# Minibinder variants against UPF0102 protein BN687_00235

The target is the bacterial UPF0102 protein BN687_00235.

Target sequence: MKNTTGQGNTDKRPEQNGRNSQPVQRNANKRMIGTCAEERAAVFLQARGMQILARNYRCRQGEIDLIARDGRYLVFVEVKYRSSACCADPLSAVNRAKQRKICRVADYFRFTQKVPDDVPVRYDVIGILGEKTAWIPDAFPHQPGT

Starting binder sequence: SPPVRDLRVVEVRRFDANGNPIPIEPRDVRAEIRGDDIYISIRGDPREYVIPVGQETRIVPYFPEDNPGQWIDTRFRVDLDGDDISIVIDDLN

Computed backbone of the complex, before any changes:
Amino acid sequence: MKNTTGQGNTDKRPEQNGRNSQPVQRNANKRMIGTCAEERAAVFLQARGMQILARNYRCRQGEIDLIARDGRYLVFVEVKYRSSACCADPLSAVNRAKQRKICRVADYFRFTQKVPDDVPVRYDVIGILGEKTAWIPDAFPHQPGT
Amino acid sequence: SPPVRDLRVVEVRRFDANGNPIPIEPRDVRAEIRGDDIYISIRGDPREYVIPVGQETRIVPYFPEDNPGQWIDTRFRVDLDGDDISIVIDDLN
Repeated sequence: MKNTTGQGNTDKRPEQNGRNSQPVQRNANKRMIGTCAEERAAVFLQARGMQILARNYRCRQGEIDLIARDGRYLVFVEVKYRSSACCADPLSAVNRAKQRKICRVADYFRFTQKVPDDVPVRYDVIGILGEKTAWIPDAFPHQPGT
Repeated sequence: SPPVRDLRVVEVRRFDANGNPIPIEPRDVRAEIRGDDIYISIRGDPREYVIPVGQETRIVPYFPEDNPGQWIDTRFRVDLDGDDISIVIDDLN
């Protein structure tokens, strides 16, 4: 019946279940997918003669997926996974806030590694589109910190 | 300035780009933690090499003054156990 008048309702339904699972599991799955995509991007860039200097570079200000050398260029790489072929532009998914964060981390890297000002710097985006890799070199300019 | 934690260099090996050993001993190397980074200095080299704690293998660029566009990459492999550090250095070019 609707014996819901009592305490026998579904309140003991453990909505506490939700506390245990959703955000953490989604974040872990997203990190796993991102790590696989980052390794595919690294292999792609290495096949093109680039040296991978760092993977998943972290500091207090954020992360950069890959840091690489391309001849004279120091290259900071954002890697993204896209599952839909209808998405035309991988750059459209790297919003300005993310771009600024990448640039701040890049500035920290250049400061701590004493990179001279005359070493050219470039920001690239790699999109992993199903089985294909899209590479946009020089995808956005350096943006000074806020 | 932030607290500095001296590390004891218990082993160090260095190899040139061909894989040949280059003489080096622990007393030639200083290592310390400043904040979240390991700072490594080598006798006769004015450069400090910076490796984030927890990133065991890292390529560190060095930019020669005369030709910084032809910079030199050095791989550091670091094993940190408490205050003891073991270091392998590979010259890559």

All structures and outcomes here are computed predictions, not measurements.

## 1. Gln55Tyr and Val60Gln

Relative to the starting design, tyrosine in place of Gln55 and glutamine in place of Val60 make a poorer predicted binder. Originally, binder Gln55 only grazes target Asn56, Tyr57 and Arg58, and Val60 grazes target Gln113. The variant cannot be placed reliably, and neither mutation can be singled out. The starting design remains the incumbent.

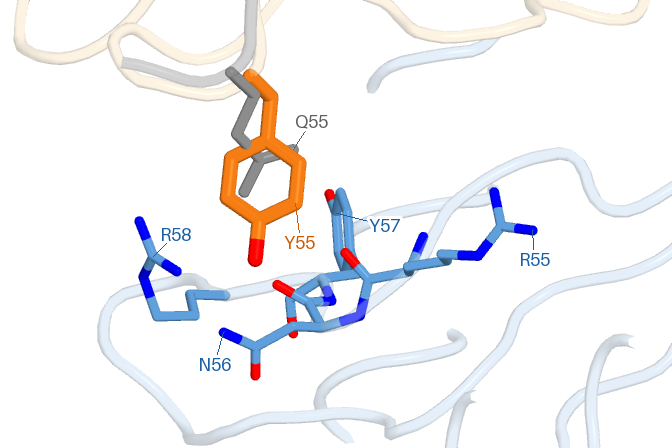
Tyrosine (orange) in place of Gln55 (gray), overlaid on the earlier pose, with target Arg55, Asn56, Tyr57 and Arg58 in blue. Throughout, dashed lines are the polar contacts of just the one model drawn; the text counts only contacts that most of the models share.

## 2. Asp73Leu

The binder with leucine in place of Asp73 is predicted to grip the target far more tightly. This strand position trades a salt bridge with target Arg69 for packing against target Leu53. Binder Ile59 also loses contact with target Gln51, and binder Trp71 its backbone hydrogen bond to Arg69. Covering a hydrophobic side chain apparently outweighs these losses. The variant becomes the incumbent.

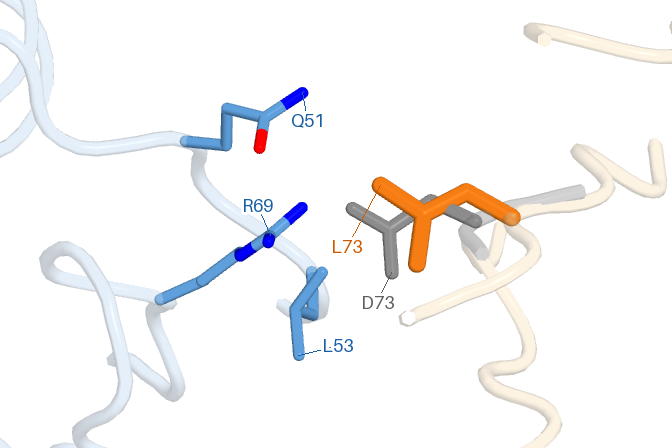
Leucine in place of Asp73, with target Gln51, Leu53 and Arg69.

## 3. Gln55Met and Phe63Arg

Methionine in place of Gln55 and arginine in place of Phe63 sharply reduce predicted target engagement. In the incumbent's loops, Gln55 lies against target Tyr57 and Arg58, hydrogen bonding to the latter's backbone, while Phe63 covers target Val115, Pro116 and Val119. No dependable pose emerges. A charge probably suits that nonpolar patch badly, but either mutation could be responsible, and both are dropped.

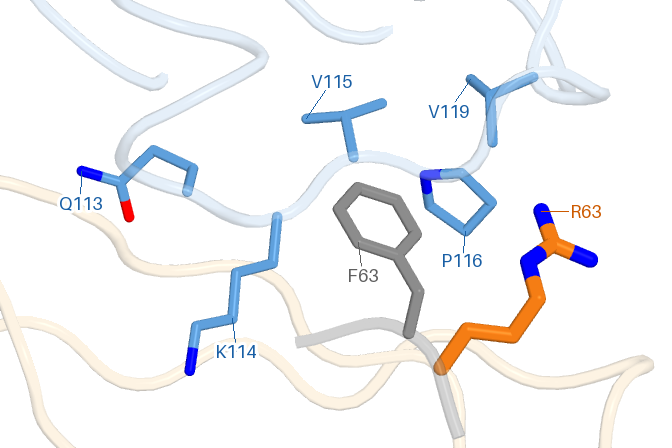
Arginine in place of Phe63, overlaid on the earlier pose, with target Val115, Pro116 and Val119.

## 4. Pro61Leu

Relative to the incumbent, leucine in place of Pro61 makes a far poorer predicted binder. The proline sits in a strand and rests against target Phe109. The variant's placement is uncertain, so it is only an inference that leucine fits less well than the compact ring. Proline stays.

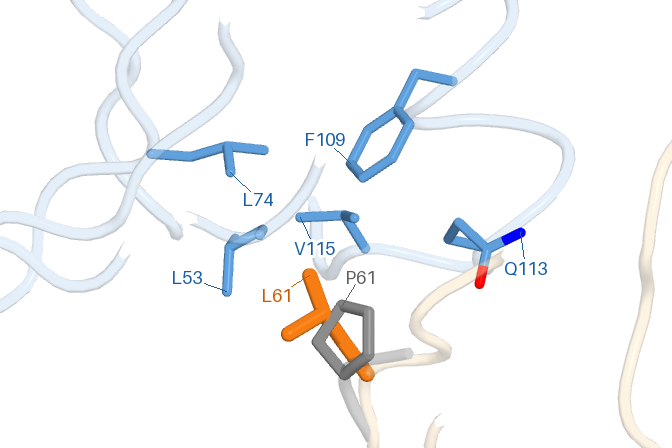
Leucine in place of Pro61, with target Leu53, Phe109 and Gln113.

## 5. Trp71Phe

With phenylalanine in place of Trp71, the binder is expected to grip far less tightly. This loop tryptophan spans target Arg69, Tyr73, Leu74 and Val119. A smaller ring may be unable to cover that surface, although the variant gives no reliable pose to inspect. Tryptophan is retained.

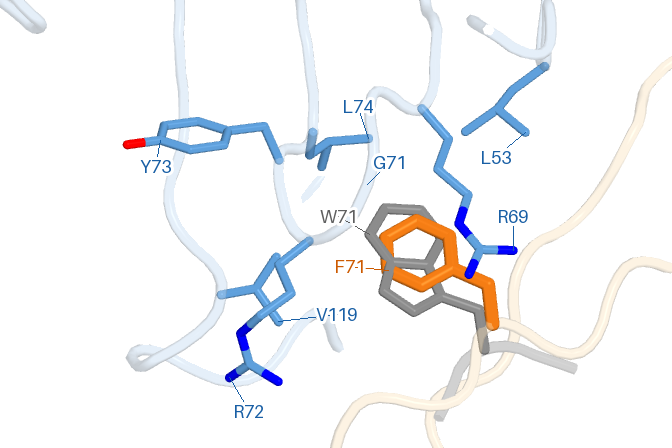
Phenylalanine in place of Trp71, with target Arg69, Tyr73, Leu74 and Val119.

## 6. Val60Ala and Gly69Ile

Alanine in place of Val60 and isoleucine in place of Gly69 greatly reduce modelled engagement. Binder position 60 skims target Gln113 either way. Loop position 69, previously without a stable partner, now brushes target Arg72, and the binder moves, bringing its Pro68 against target Pro116. The loop may need glycine's backbone freedom, but that mutation is not tested alone. Neither is kept.

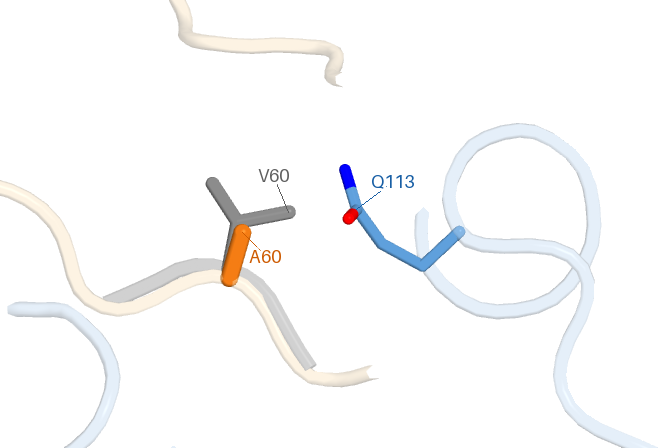
Alanine in place of Val60, with target Gln113.

## 7. Arg58Trp and Arg77Asp

Tryptophan in place of Arg58 and aspartate in place of Arg77 make a better predicted binder than the incumbent. Binder Arg58 touches target Ala54 and hydrogen bonds to the backbone of target Arg55. Tryptophan gives up that bond but reaches from its strand across target Ala54, Tyr57, Phe109 and Gln113. Binder position 77, on another strand, has no persistent contact before or after.

As the pose adjusts, binder Phe15 meets target Arg13, and binder Gln55 and Gly69 hydrogen bond to target Asn56 and Arg69, respectively. Binder Ile59 loses its backbone bond to target Leu53. Broader aromatic packing is a plausible source of the gain, but the mutations are not separated. Both carry forward.

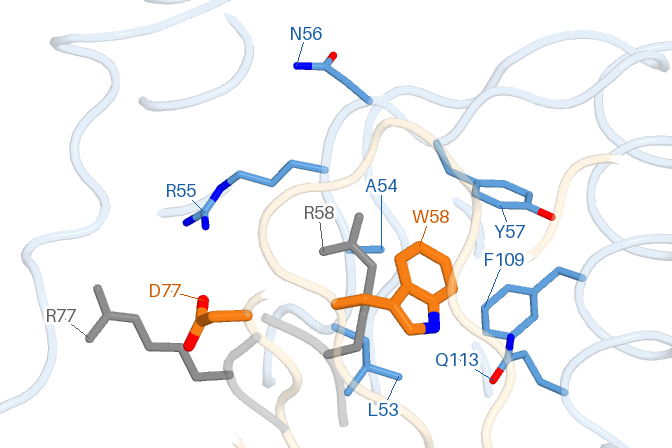
Tryptophan in place of Arg58 and aspartate in place of Arg77, with target Ala54, Tyr57, Phe109 and Gln113.

## 8. Pro68Glu

The form with glutamate in place of Pro68 has a far weaker predicted grip. Either residue only brushes target Arg72, so contacts do not explain the loss. Proline may help shape the binder loop that carries Trp71, and it stays.

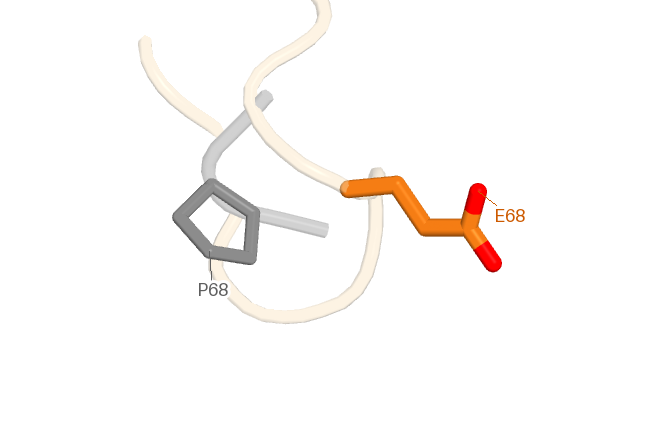
Glutamate in place of Pro68, with the old binder overlaid on the new pose and no target residue near enough to draw.

## 9. Arg75Lys

Lysine in place of Arg75 leaves predicted engagement comparable to the incumbent's. This strand arginine lies near target Arg13, another positive charge, whereas lysine has no lasting contact. The pose moves, and binder Phe15 and Asp90 lose their hold on Arg13, perhaps cancelling any relief from repulsion. The incumbent stands.

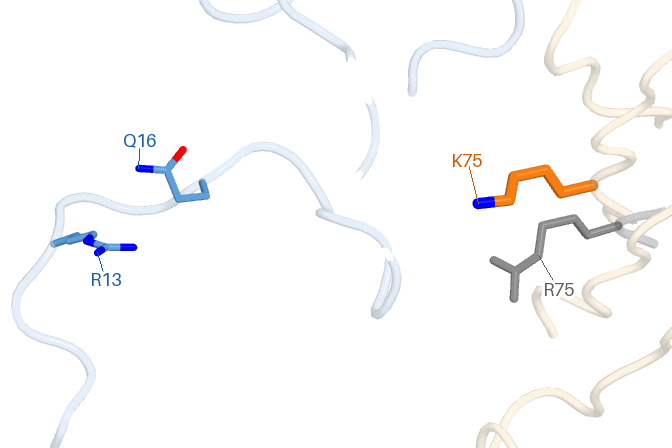
Lysine in place of Arg75, with target Arg13 and Gln16.

## 10. Trp58Tyr

Relative to the incumbent, tyrosine in place of Trp58 makes a better predicted binder. It keeps the packing against target Ala54, Tyr57, Phe109 and Gln113 and adds a hydrogen bond to Gln113. In the adjusted pose, binder Ile59 regains its backbone bond to target Leu53 and binder Pro61 meets Phe109, although binder Gly69 loses its bond to target Arg69. The smaller, hydroxyl-bearing ring seems to let the strand seat better. This variant becomes the incumbent.

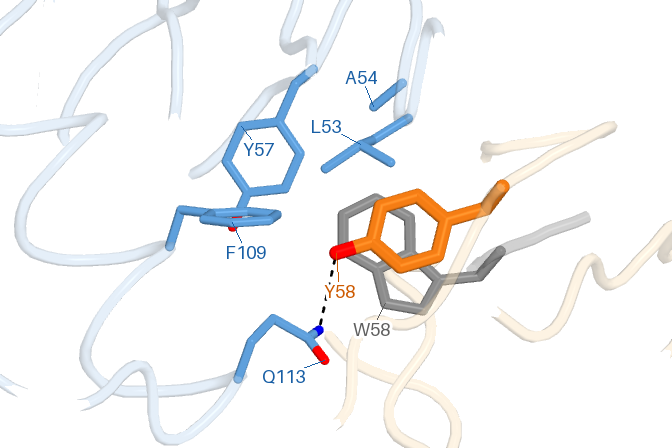
Tyrosine in place of Trp58, with target Leu53, Ala54, Tyr57, Phe109 and Gln113.

## 11. Pro61Ala

With alanine in place of Pro61, the binder is predicted to grip far less tightly. Proline contacts target Phe109 and Gln113, while alanine only skims Gln113. The binder also shifts, and its Tyr58 leaves Phe109. Since larger leucine and smaller alanine both fare badly, proline's particular shape or backbone constraint probably matters. It is retained.

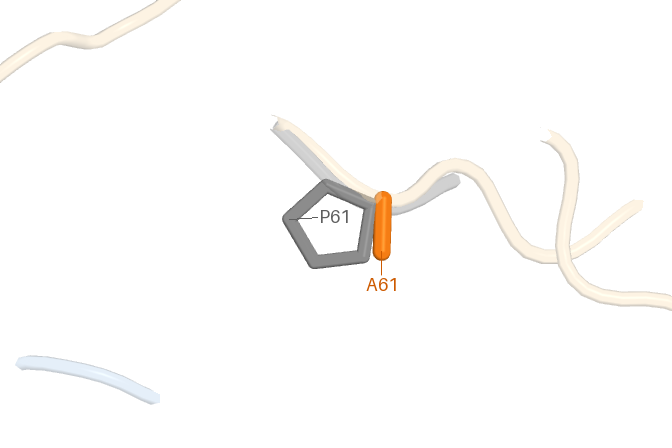
Alanine in place of Pro61, with the old binder overlaid on the new pose and no target residue in drawing range.

## 12. Asn20Glu and Pro23Val

Glutamate in place of Asn20 and valine in place of Pro23 have little effect on computed engagement. Neither loop position holds the target before or after. Binder Asp36 gains a hydrogen bond to the backbone of target Arg60 without evident benefit. Neither mutation is adopted.

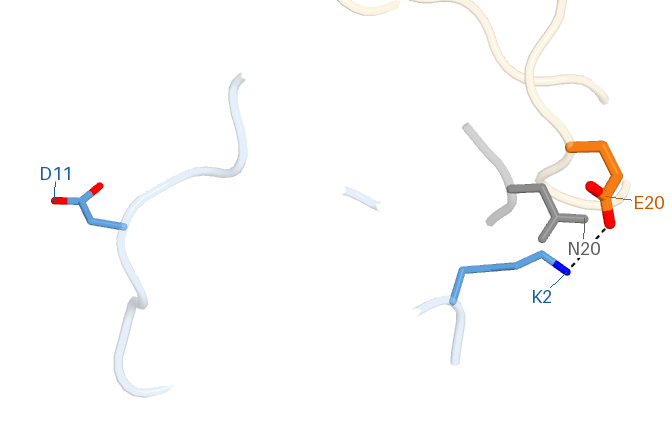
Glutamate in place of Asn20, with target Lys2 and Asp11.

## 13. Phe15Gln and Asp90Ala

Glutamine in place of Phe15 and alanine in place of Asp90 make a roughly equivalent predicted binder. Both strand positions stop packing against target Arg13, and Asp90's salt bridge disappears. The pose shifts, with binder Asp36 bonding to the backbone of target Arg60. The Arg13 contacts appear dispensable, but the incumbent stays.

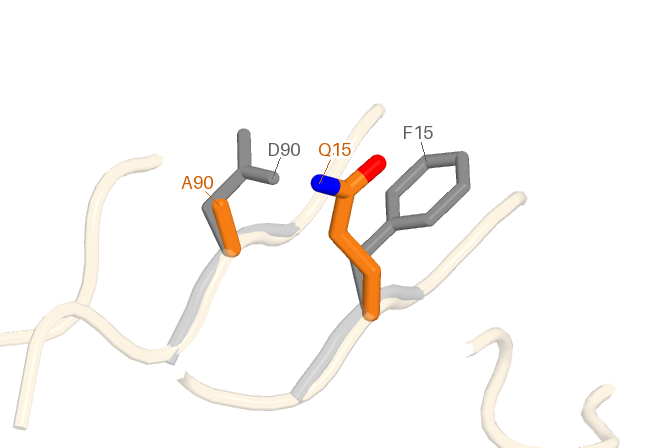
Glutamine in place of Phe15 and alanine in place of Asp90, with the old binder overlaid on the new pose and no target residue drawn.

## 14. Asn20His and Trp71Phe

The form with histidine in place of Asn20 and phenylalanine in place of Trp71 is expected to grip far less tightly. Histidine merely grazes target Lys12. Phenylalanine contacts target Arg69 and Arg72 but loses Tyr73, Leu74 and Val119. Given its effect alone in trial 5, phenylalanine is the likelier cause. Both mutations are dropped.

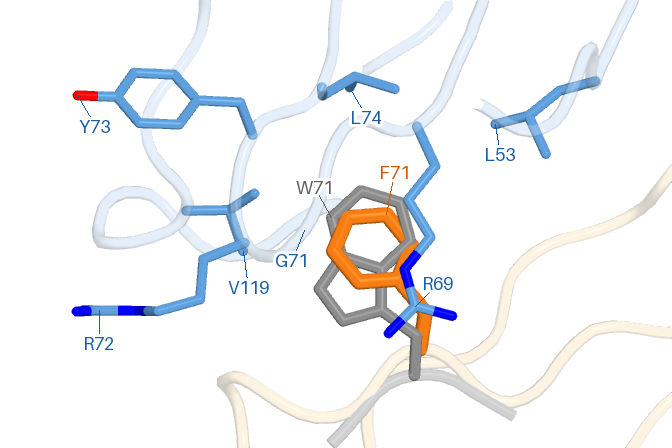
Phenylalanine in place of Trp71, with target Arg69, Arg72, Tyr73, Leu74 and Val119.

## 15. Asp37Phe

Phenylalanine in place of Asp37 leaves modelled engagement about the same. This strand position exchanges a hydrogen bond to target Tyr108 for packing against target Tyr108 and Thr112, apparently an even trade. The incumbent keeps aspartate.

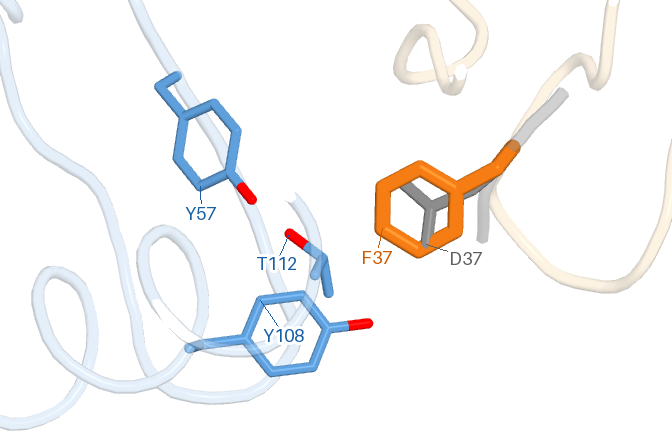
Phenylalanine in place of Asp37, with target Tyr57, Tyr108 and Thr112.

## 16. Trp71Gln

Relative to the incumbent, glutamine in place of Trp71 makes a far poorer predicted binder. In a shifted pose, glutamine touches and hydrogen bonds to target Arg69 but loses target Tyr73, Leu74 and Val119. A polar bond seems unable to replace the broad ring's packing. Tryptophan stays.

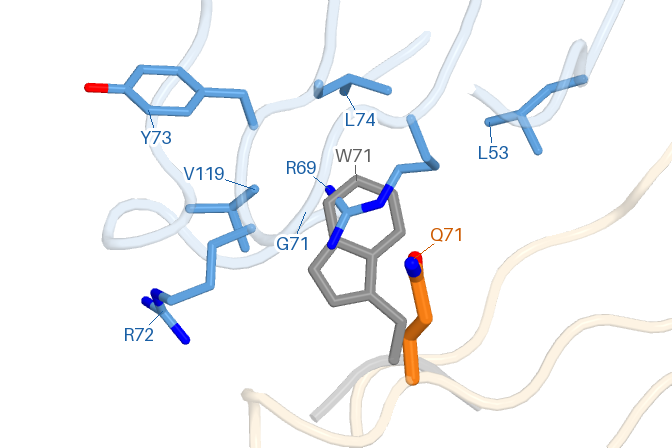
Glutamine in place of Trp71, with target Arg69, Tyr73, Leu74 and Val119.

## 17. Val60Glu

With glutamate in place of Val60, the binder is predicted to grip about as tightly. Both residues only skim target Gln113, which may explain why a charge is tolerated. Binder Asp36 gains contacts with target Cys59 and Arg60, binder Tyr58 swaps target Tyr57 for Leu53, and binder Pro61 leaves Gln113. The mutation is not kept.

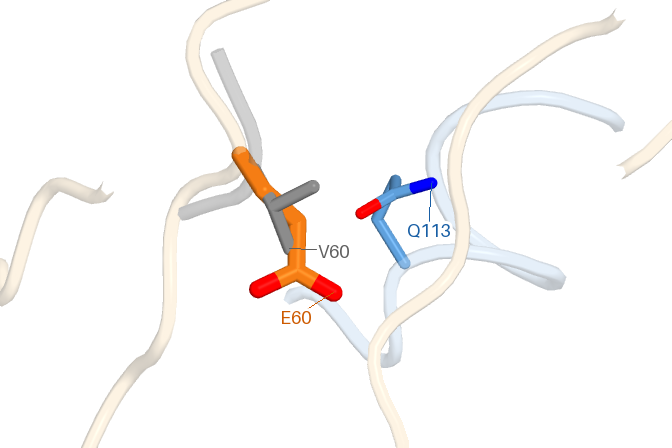
Glutamate in place of Val60, with target Gln113.

## 18. Pro23Tyr

Tyrosine in place of Pro23 gives predicted engagement comparable to the incumbent's. Neither residue at this loop position finds a stable partner, and a hydrogen bond from binder Asp36 to the backbone of target Arg60 again appears without clear advantage. The incumbent is unchanged.

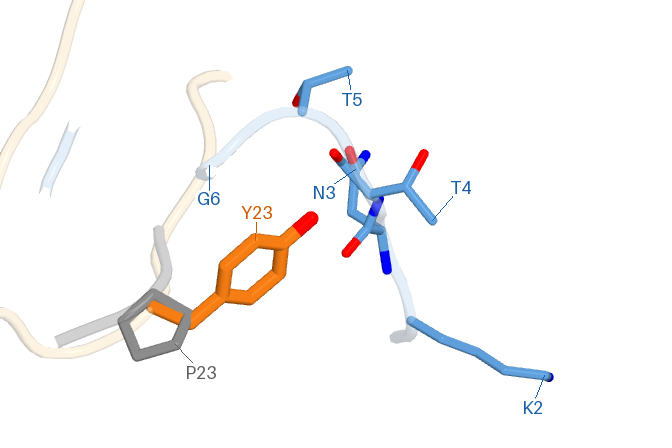
Tyrosine in place of Pro23, with target Lys2 through Gly6.

## 19. Phe63Leu

Leucine in place of Phe63 makes a far poorer predicted binder than the incumbent. Leucine still reaches target Pro116 and Val119 but loses Val115. Hydrophobicity alone seems insufficient here, and the wider aromatic ring is probably needed to cover the patch. Phenylalanine is retained.

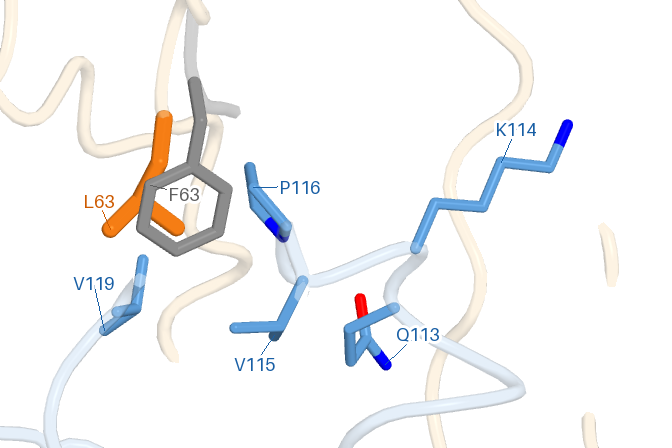
Leucine in place of Phe63, with target Val115, Pro116 and Val119.

## The overall best design

The trial 10 variant ranks best and is predicted to bind far better than the start. It has tyrosine in place of Arg58, leucine in place of Asp73 and aspartate in place of Arg77.

Final binder sequence: SPPVRDLRVVEVRRFDANGNPIPIEPRDVRAEIRGDDIYISIRGDPREYVIPVGQETYIVPYFPEDNPGQWILTRFDVDLDGDDISIVIDDLN

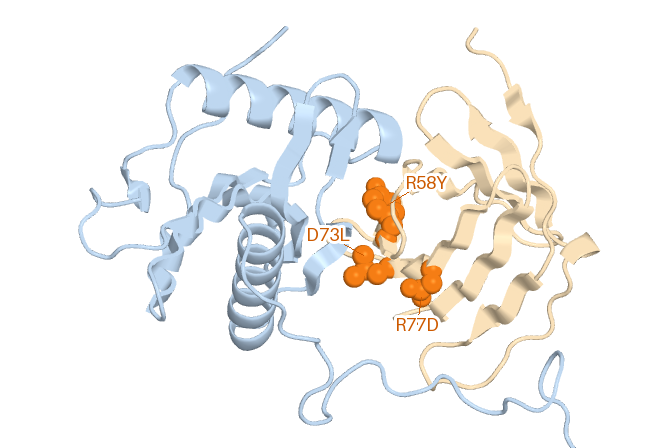
The final complex, with the target pale blue, the binder pale orange and side chains that differ from the start as orange spheres.

## What this target wants from a binder

The predictions favor closely fitted rings and nonpolar packing. At binder position 58, tyrosine does best, covering target Ala54, Tyr57 and Phe109 and hydrogen bonding to Gln113. Along the same strand, Ile59 pairs its backbone with target Leu53, and Pro61 rests against Phe109. The binder's loops call for Phe63 over target Val115, Pro116 and Val119, and Trp71 across target Arg69, Tyr73, Leu74 and Val119. At binder position 73, leucine is preferred to a salt-bridging aspartate.

The predictions argue against smaller or polar side chains at binder positions 63 and 71, and against replacing Pro61, Pro68 or, less certainly, Gly69. Binder Gln55 changes only in paired mutations, so its importance is unresolved. Binder positions 15, 20, 23, 37, 60, 75 and 90 each tolerate some substitution, but with no predicted gain.